Engineer: The target is Stress-response A/B barrel domain-containing protein from Sulfoacidibacillus: MVEHVVLIKWKADVSEAEKQHLLESLKALRDQIEGIQELRVGHNFSARSLGYDAGLVVTFADVESLSSYGPHPLHQKVAVRLNQAADLLALDFHPL

The starting antibody Fv, with heavy (HC) and light (LC) chains each numbered sequentially, is: VH: EVQLVQSGPEVKKPGASIKVSCRASGYTFEYYGLTWVRQAPGQGLEWMGWIFGGSGVTNSAQKFQGRVTMTTDTSTSTAYMEVRSLRSDDTAVYYCARRSKANRNKPASDYWGQGTLVTVSS VL: DIVMTQSPLSLPVTLGQPASISCRSSRGLVHSNGNSSLNWFQQRPGQSPRRLIHNSSNRLSGVPDRFSGSGSRTDFTLKISRVEAEDVGVYYCMQSTEFPLTFGQGTKVEIK

Co-folded model of the target and the binder:
């Protein structure tokens, strides 16, 4: 099992509508990309976030599913726009 | 229906190369990875590597790095695996495989090519 | 690399009787409130392999319910509740937690 975590910090000129659209587009990937066990995305409500505004957590059953996710064309469509709209911090880990 | 059809058997001399093809049909090739596994006569399965159909991103076992090249051609939905500098211990059946993961409406399933026997002899 | 060790390597069985194959990993496979990334394959004589079990216990489509997988962390088991003649072949475990993917040595199941 692999956990893929992305923290999202919106750039200053991004509209609330664009933020919501991008988060909904990320959410929709769960049903579009094979190999995702779980996908959760949401807004941050913590004050101790170093300015990060939203988070994505994706759970993969195996390393092949994780490795397919990044280059998947449907993920890349969202990722291009997301990178233009936000600064991202990502990490992957195997649960202990 | 998903199918993986591999190129036919080959006999090679040591030092030569072999390029095995795996033609995919019945699915969107660019959305899935393909795995290469080999099996020497009378031996177990050995994982060689994995390639993503869309981007050609790969991962391979360290023993094969430097001698094995995996590629794809999305226009023909075909994966290729090339072994260079063949040795007699590269004699094996080479398989390609694609896994279908379970989703909300479909249980998991696997798809395997028929295998390609490569014989390396002097 | 994660080493997968199967036992036994040869398993003579009697039709209609249960059979059990063990697989041990050299490092703990990921386990979080469910399944480890452990797979079981069957290879009948002269055929391509097929996956029977994924995530340690989940059967693939078309796999008979007499096959079951269990275990966690480093110790895994494939069970056949009632061996049939068509179950002859070699069985492999494989971890898919990290690259490189690694197989066990195989367990040859044959009828006594």
């Amino acid at each position: 099992m692999v956990e893929h975590v992305v923290l999202i910090k919106w750039k200053a000129d991004v509209s609330e509508a664009e933020k919501q659209h991008l988060l909904e587009s990320l959410k929709a990937l769960r049903d579009q990309i094979e190999g995702i066990q779980e996908l959760r995305v949401g807004h941050n409500f913590s004050a101790r976030s170093l300015g990060y505004d939203a988070g994505l957590v994706v759970t993969f059953a195996d390393v092949e599913s994780l490795s397919s996710y990044g280059p998947h064309p449907l993920h890349q469509k969202v990722a291009v726009r997301l990178n233009q709209a936000a600064d991202l911090l990502a990490l992957d880990f195997h649960p202990l | 229906e998903v199918q993986l059809v591999q190129s036919g058997p080959e006999v090679k001399k040591p030092g030569a190369s072999i390029k095995v093809s795996c033609r995919a049909s019945g699915y969107t090739f660019e959305y899935y990875g393909l795995t290469w596994v080999r099996q020497a006569p009378g031996q177990g399965l050995e994982w060689m590597g994995w390639i993503f159909g869309g981007s050609g991103v790969t991962n391979s076992a360290q023993k094969f790095q430097g001698r094995v090249t995996m590629t794809t051609d999305t226009s023909t939905s075909t994966a290729y695996m090339e072994v260079r500098s063949l040795r007699s211990d590269d004699t094996a059946v080479y398989y390609c495989a694609r896994r279908s993961k379970a989703n909300r409406n479909k249980p998991a399933s696997d798809y395997w090519g028929q295998g390609t026997l490569v014989t390396v002899s002097s | 690399d994660i080493v997968m060790t199967q036992s036994p390597l040869s398993l003579p069985v009697t039709l209609g009787q249960p059979a059990s194959i063990s697989c041990r990993s050299s490092r703990g496979l990921v386990h979080s409130n469910g399944n480890s990334s452990l797979n079981w394959f069957q290879q009948r004589p002269g055929q391509s392999p097929r996956r029977l079990i994924h995530n340690s216990s989940n059967r693939l489509s078309g796999v008979p319910d007499r096959f079951s997988g269990s275990g966690s962390r480093t110790d895994f088991t494939l069970k056949i509740s009632r061996v049939e003649a068509e179950d002859v072949g070699v069985y492999y475990c494989m971890q898919s937690t990290e690259f490189p993917l690694t197989f066990g040595q195989g367990t040859k199941v044959e009828i006594k």

All structures and binding outcomes here are computational predictions, not experimental measurements.

The first trial combines HC S100A with LC E98K and L101A. The serine hydrogen-bonds to target E34, the glutamate grazes target V63 and H94, and the leucine rests against target E64. What happens?

Analyst: The calculation strongly disfavors it, so the starting design remains the parent. No reliable pose emerges, though losing both a hydrogen bond and leucine packing may be the cause.

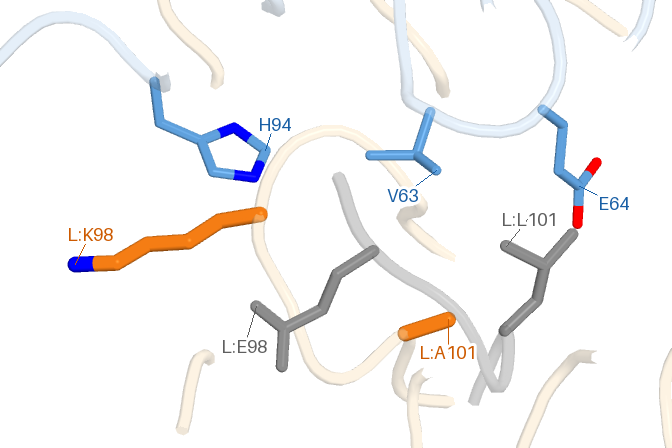
LC L101A and E98K near target V63, E64 and H94, with old side chains gray, new ones orange and target residues blue. Throughout, dashed lines are the polar contacts of just the one model drawn; a bond that most other predictions lack is treated as absent in the text.

Engineer: Next come HC R104K, LC V30L and LC E98Q. The arginine sits near like-charged target R30, the valine contacts target H94 and P95, and the glutamate is peripheral.

Analyst: They are predicted to be neutral, and the parent stays. HC K104 and K101 form salt bridges with target D31 and E64, respectively, while LC L30 keeps only target P95. Gains and losses may cancel.

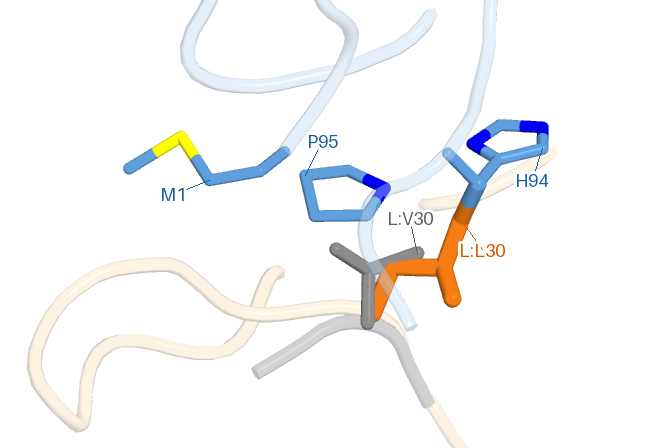
LC V30L with target M1, H94 and P95.

Engineer: What about LC S37A and F99W? The serine hydrogen-bonds to the backbone of target M1 and A61, and the phenylalanine lies against target V63, E64 and S67.

Analyst: This ranks far higher and becomes the parent. The tryptophan keeps that packing and hydrogen-bonds to target S67, the alanine meets target D62, and HC W50 gains a hydrogen bond to target E64. An indole offers both a broad surface and a donor, which plausibly suits this helix, but either substitution could contribute.

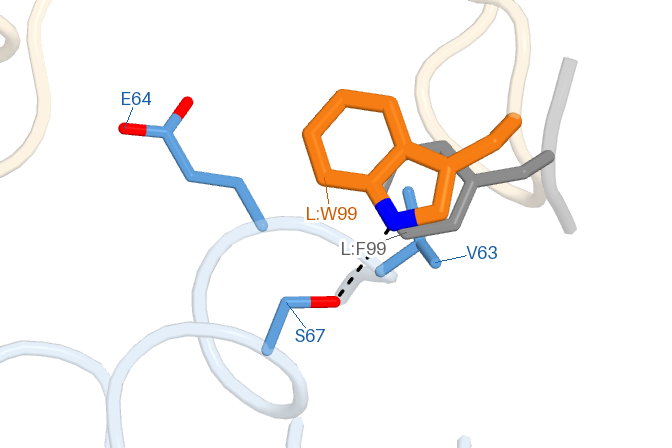
LC F99W with target V63, E64 and S67.

Engineer: Now HC Y31K, T35H and S100R. The tyrosine covers target H72, P73 and L74; the threonine just reaches target E64, and the serine target E34.

Analyst: The predicted effect is negative. The histidine hydrogen-bonds to target E64, but the new lysine only brushes target H72. Lost aromatic packing probably outweighs the gains.

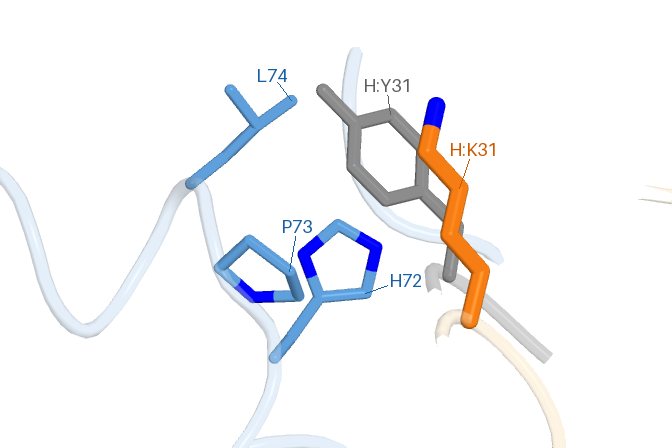
HC Y31K with target H72, P73 and L74.

Engineer: And LC S32Q with A37E? The serine skims target M1, and the alanine contacts target D62.

Analyst: The pair ranks lower. The glutamine grazes target L96, while the glutamate lies against target A61 and D62, where two negative charges may repel.

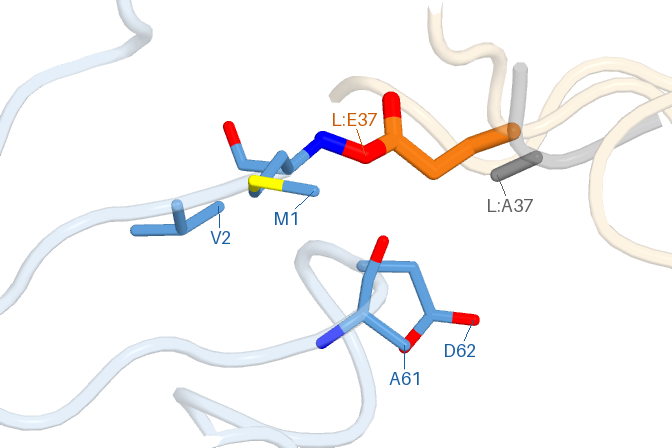
LC A37E with target M1, V2, A61 and D62.

Engineer: Take HC F52Y, HC R104F and LC L101V. The phenylalanine contacts target S68 and P71 through P73, the arginine leans on target R30, and the leucine now only brushes target V63.

Analyst: This trial is predicted to be strongly deleterious, with no dependable pose. The added hydroxyl might crowd a snug site, but no contacts are available to confirm that.

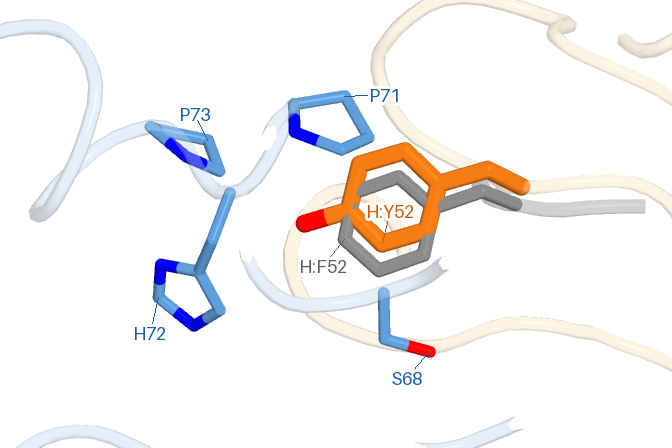
HC F52Y with target S68, P71, H72 and P73.

Engineer: How do HC G33D and LC L101Q fare? The old residues lightly touch target E64 and V63, respectively.

Analyst: They rank far lower, and the binder cannot be placed with confidence. A carboxylate near target E64 could be repelled, and glutamine may suit the leucine's surroundings poorly.

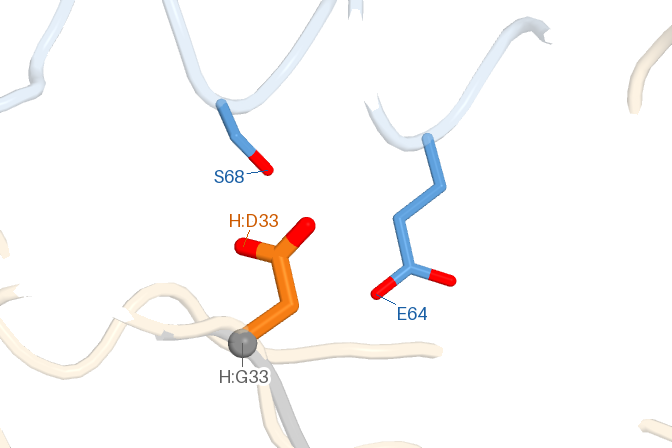
HC G33D, overlaid on the parent's pose, with target E64 and S68.

Engineer: Next are HC G33Q, LC H31T and LC W99Y. The glycine grazes target E64 and the histidine target M1, while the tryptophan spans target V63, E64 and S67.

Analyst: The predicted effect is strongly negative. The tyrosine keeps the hydrogen bond to target S67 but packs only against V63, and the threonine has no stable contact. The glutamine meets target S68, while HC W50 loses target E64 and S68. Both crowding and the smaller ring may hurt.

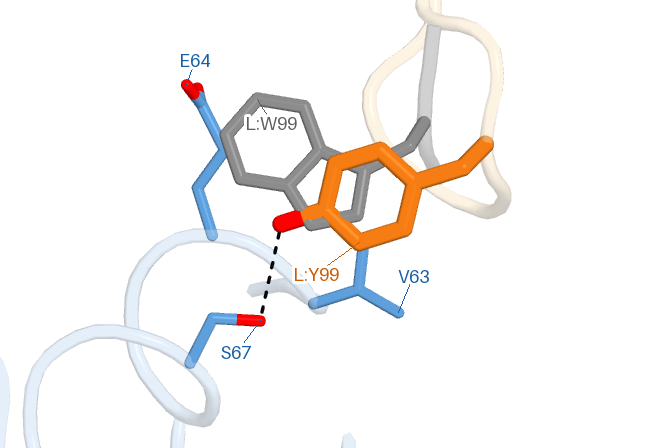
LC W99Y with target V63, E64 and S67.

Engineer: What of HC F52Y, HC K101S and LC W99R? The lysine just reaches target E34, and the two aromatics contact the target stretch from V63 to P73.

Analyst: The set is heavily disfavored and yields no trustworthy pose. Disturbing two aromatic contacts together is a possible explanation.

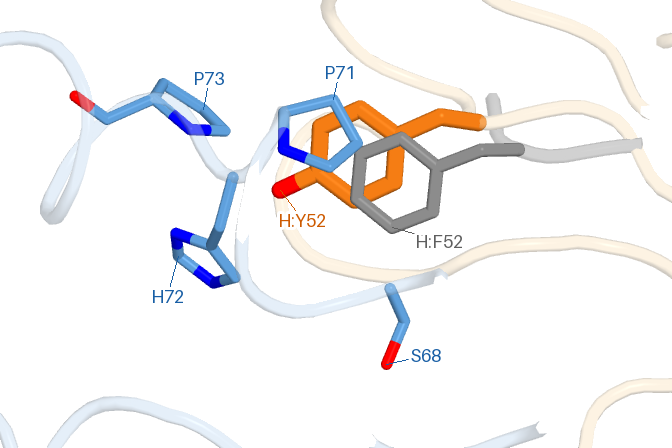
HC F52Y beside target S68, P71, H72 and P73.

Engineer: Then HC Y31H and S55N? The tyrosine covers target H72 through L74, and the serine skims target P71.

Analyst: That ranks lower. Both positions keep their contacts, although HC W50 loses its hydrogen bond to target E64. Perhaps the more polar histidine suits the proline and leucine surface less well.

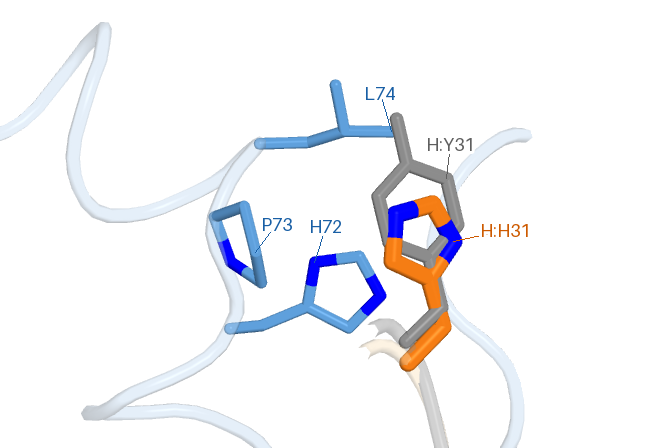
HC Y31H with target H72, P73 and L74.

Engineer: Consider HC S55M, R99G and R104Y. HC R99 forms a salt bridge with target D62, contacts E64 and hydrogen-bonds to S65. The serine borders target P71, and HC R104 target R30.

Analyst: The calculation strongly disfavors them and finds no reliable pose. Removing the positive charge that faces the acidic patch is the likeliest cause, though it is not isolated.

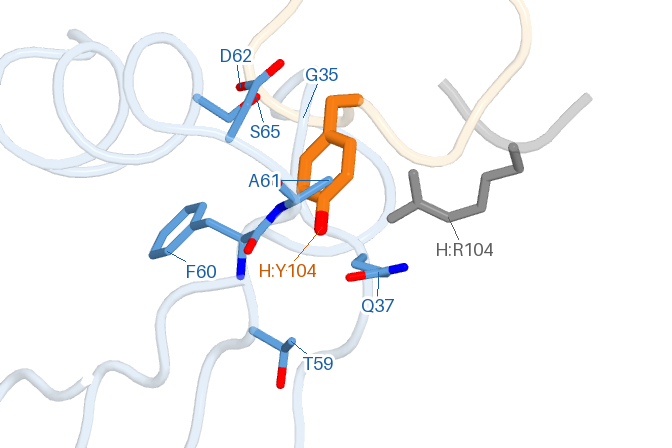
HC R104Y, overlaid on the parent's pose, with target residues including G35, Q37, A61 and D62.

Engineer: Now HC Y31F, HC K101L and LC V30S. The tyrosine covers target H72 through L74, the lysine grazes target E34, and the valine has no stable contact.

Analyst: This is predicted to be beneficial and becomes the parent. The phenylalanine keeps the packing, suggesting the hydroxyl is dispensable. The leucine settles against target E34 and G35, with its backbone hydrogen-bonded to E34, while the serine makes no lasting contact. HC Y32 and A102 gain hydrogen bonds to target E34 and G35, respectively, so better seating of the HC loops may explain the gain.

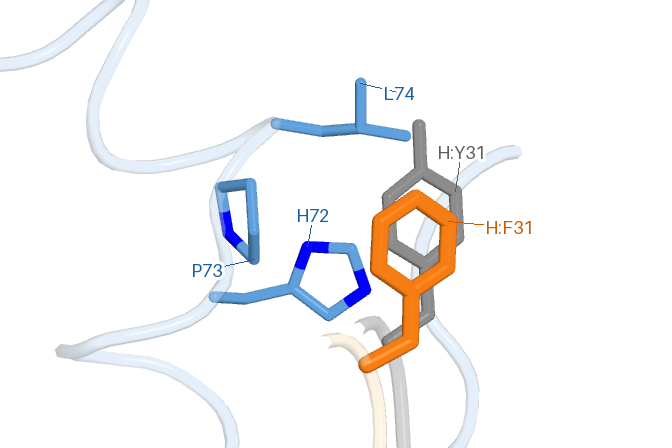
HC Y31F with target H72, P73 and L74.

Engineer: What about HC W50F, HC S100F and LC S96A? The tryptophan contacts target E64, S67 and S68, HC S100 brushes target E34, and LC S96 hydrogen-bonds to target D62 and, by its backbone, V63.

Analyst: They rank far lower. HC F50 hardly reaches the helix, HC F100 finds no stable partner, and the alanine loses the hydrogen bond to target D62. HC L101 also loses its bond to target E34. These losses probably add up.

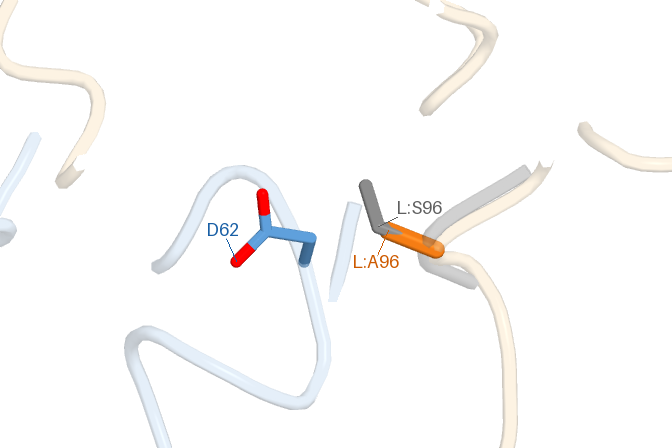
LC S96A with target D62.

Engineer: Next, HC A102P, HC N103S and LC T97N. The alanine's backbone bonds to target G35, the asparagine grazes target E34, and the threonine meets target H94 through packing and a backbone hydrogen bond.

Analyst: The calculation favors this trial, giving a new parent. The proline rests on target A61 and its backbone bonds to target Q37, while the serine bonds to the backbone of target G35. LC N97 keeps only the backbone bond, and HC R104 switches its salt bridge from target D31 to E38. Proline may stiffen the loop in a useful shape, though the credit is shared.

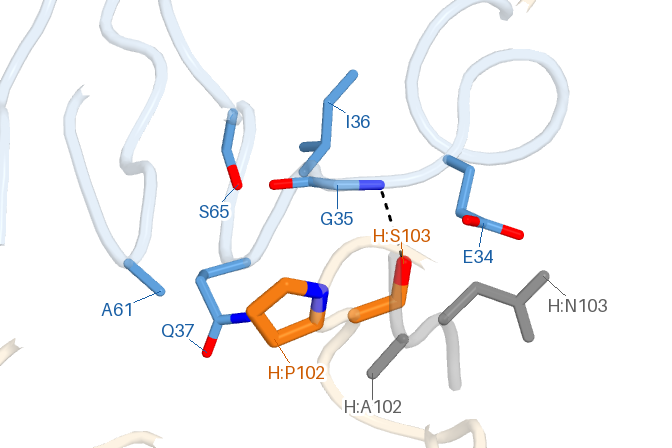
HC A102P and N103S with target E34 through Q37, A61 and S65.

Engineer: And HC T35Y, HC R104E and LC N97L? The threonine skims target E64, the arginine pairs with target E38 near R30, and the asparagine's backbone bonds to target H94.

Analyst: The predicted effect is strongly negative. The tyrosine adds no new contact, and the leucine rests on target H94. The glutamate only brushes target I36 and Q37, and HC P102 and S103 lose their hydrogen bonds. Reversing the charge near target E38 may dislodge the loop.

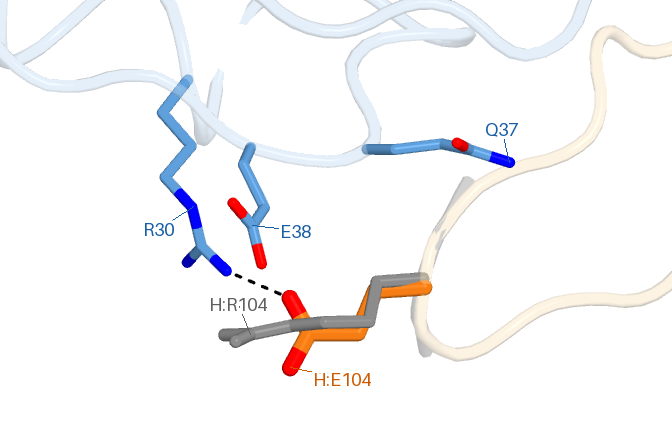
HC R104E with target R30, Q37 and E38.

Engineer: Which design ranks highest overall?

Analyst: The one carrying HC Y31F, K101L, A102P and N103S with LC V30S, S37A, T97N and F99W. It ranks far above the start, with a confidently predicted interface: VH: EVQLVQSGPEVKKPGASIKVSCRASGYTFEFYGLTWVRQAPGQGLEWMGWIFGGSGVTNSAQKFQGRVTMTTDTSTSTAYMEVRSLRSDDTAVYYCARRSLPSRNKPASDYWGQGTLVTVSS VL: DIVMTQSPLSLPVTLGQPASISCRSSRGLSHSNGNSALNWFQQRPGQSPRRLIHNSSNRLSGVPDRFSGSGSRTDFTLKISRVEAEDVGVYYCMQSNEWPLTFGQGTKVEIK

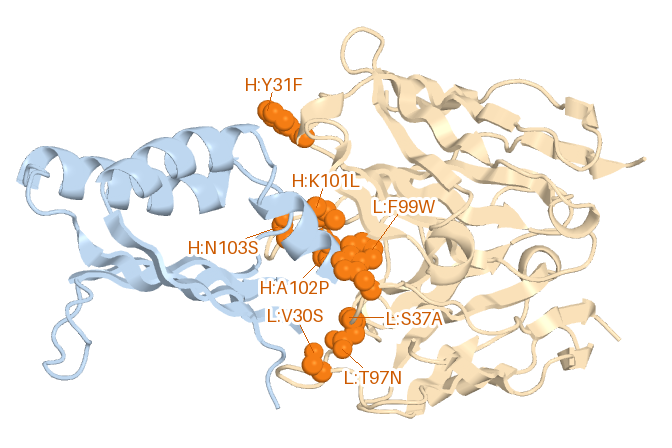
The final complex, with the target pale blue, the binder pale orange and substituted side chains as orange spheres.

Engineer: So what does this target want from a binder?

Analyst: The predictions favor aromatics along target V63 to L74: tryptophan at HC 50 and LC 99, and phenylalanine at HC 31 and 52. Acidic target D62 and E64 are met by HC R99, with a hydroxyl at LC 96 and a small, neutral LC 37 beside D62. Along target E34 to E38, they favor leucine, proline, serine and arginine at HC 101 to 104, which supply packing, backbone hydrogen bonds and a salt bridge.

They disfavor designs that put acids near target E38, D62 or E64, shrink either tryptophan, enlarge HC G33, or replace HC F52, HC R99 or LC L101. Every trial combines substitutions, so each preference remains an inference.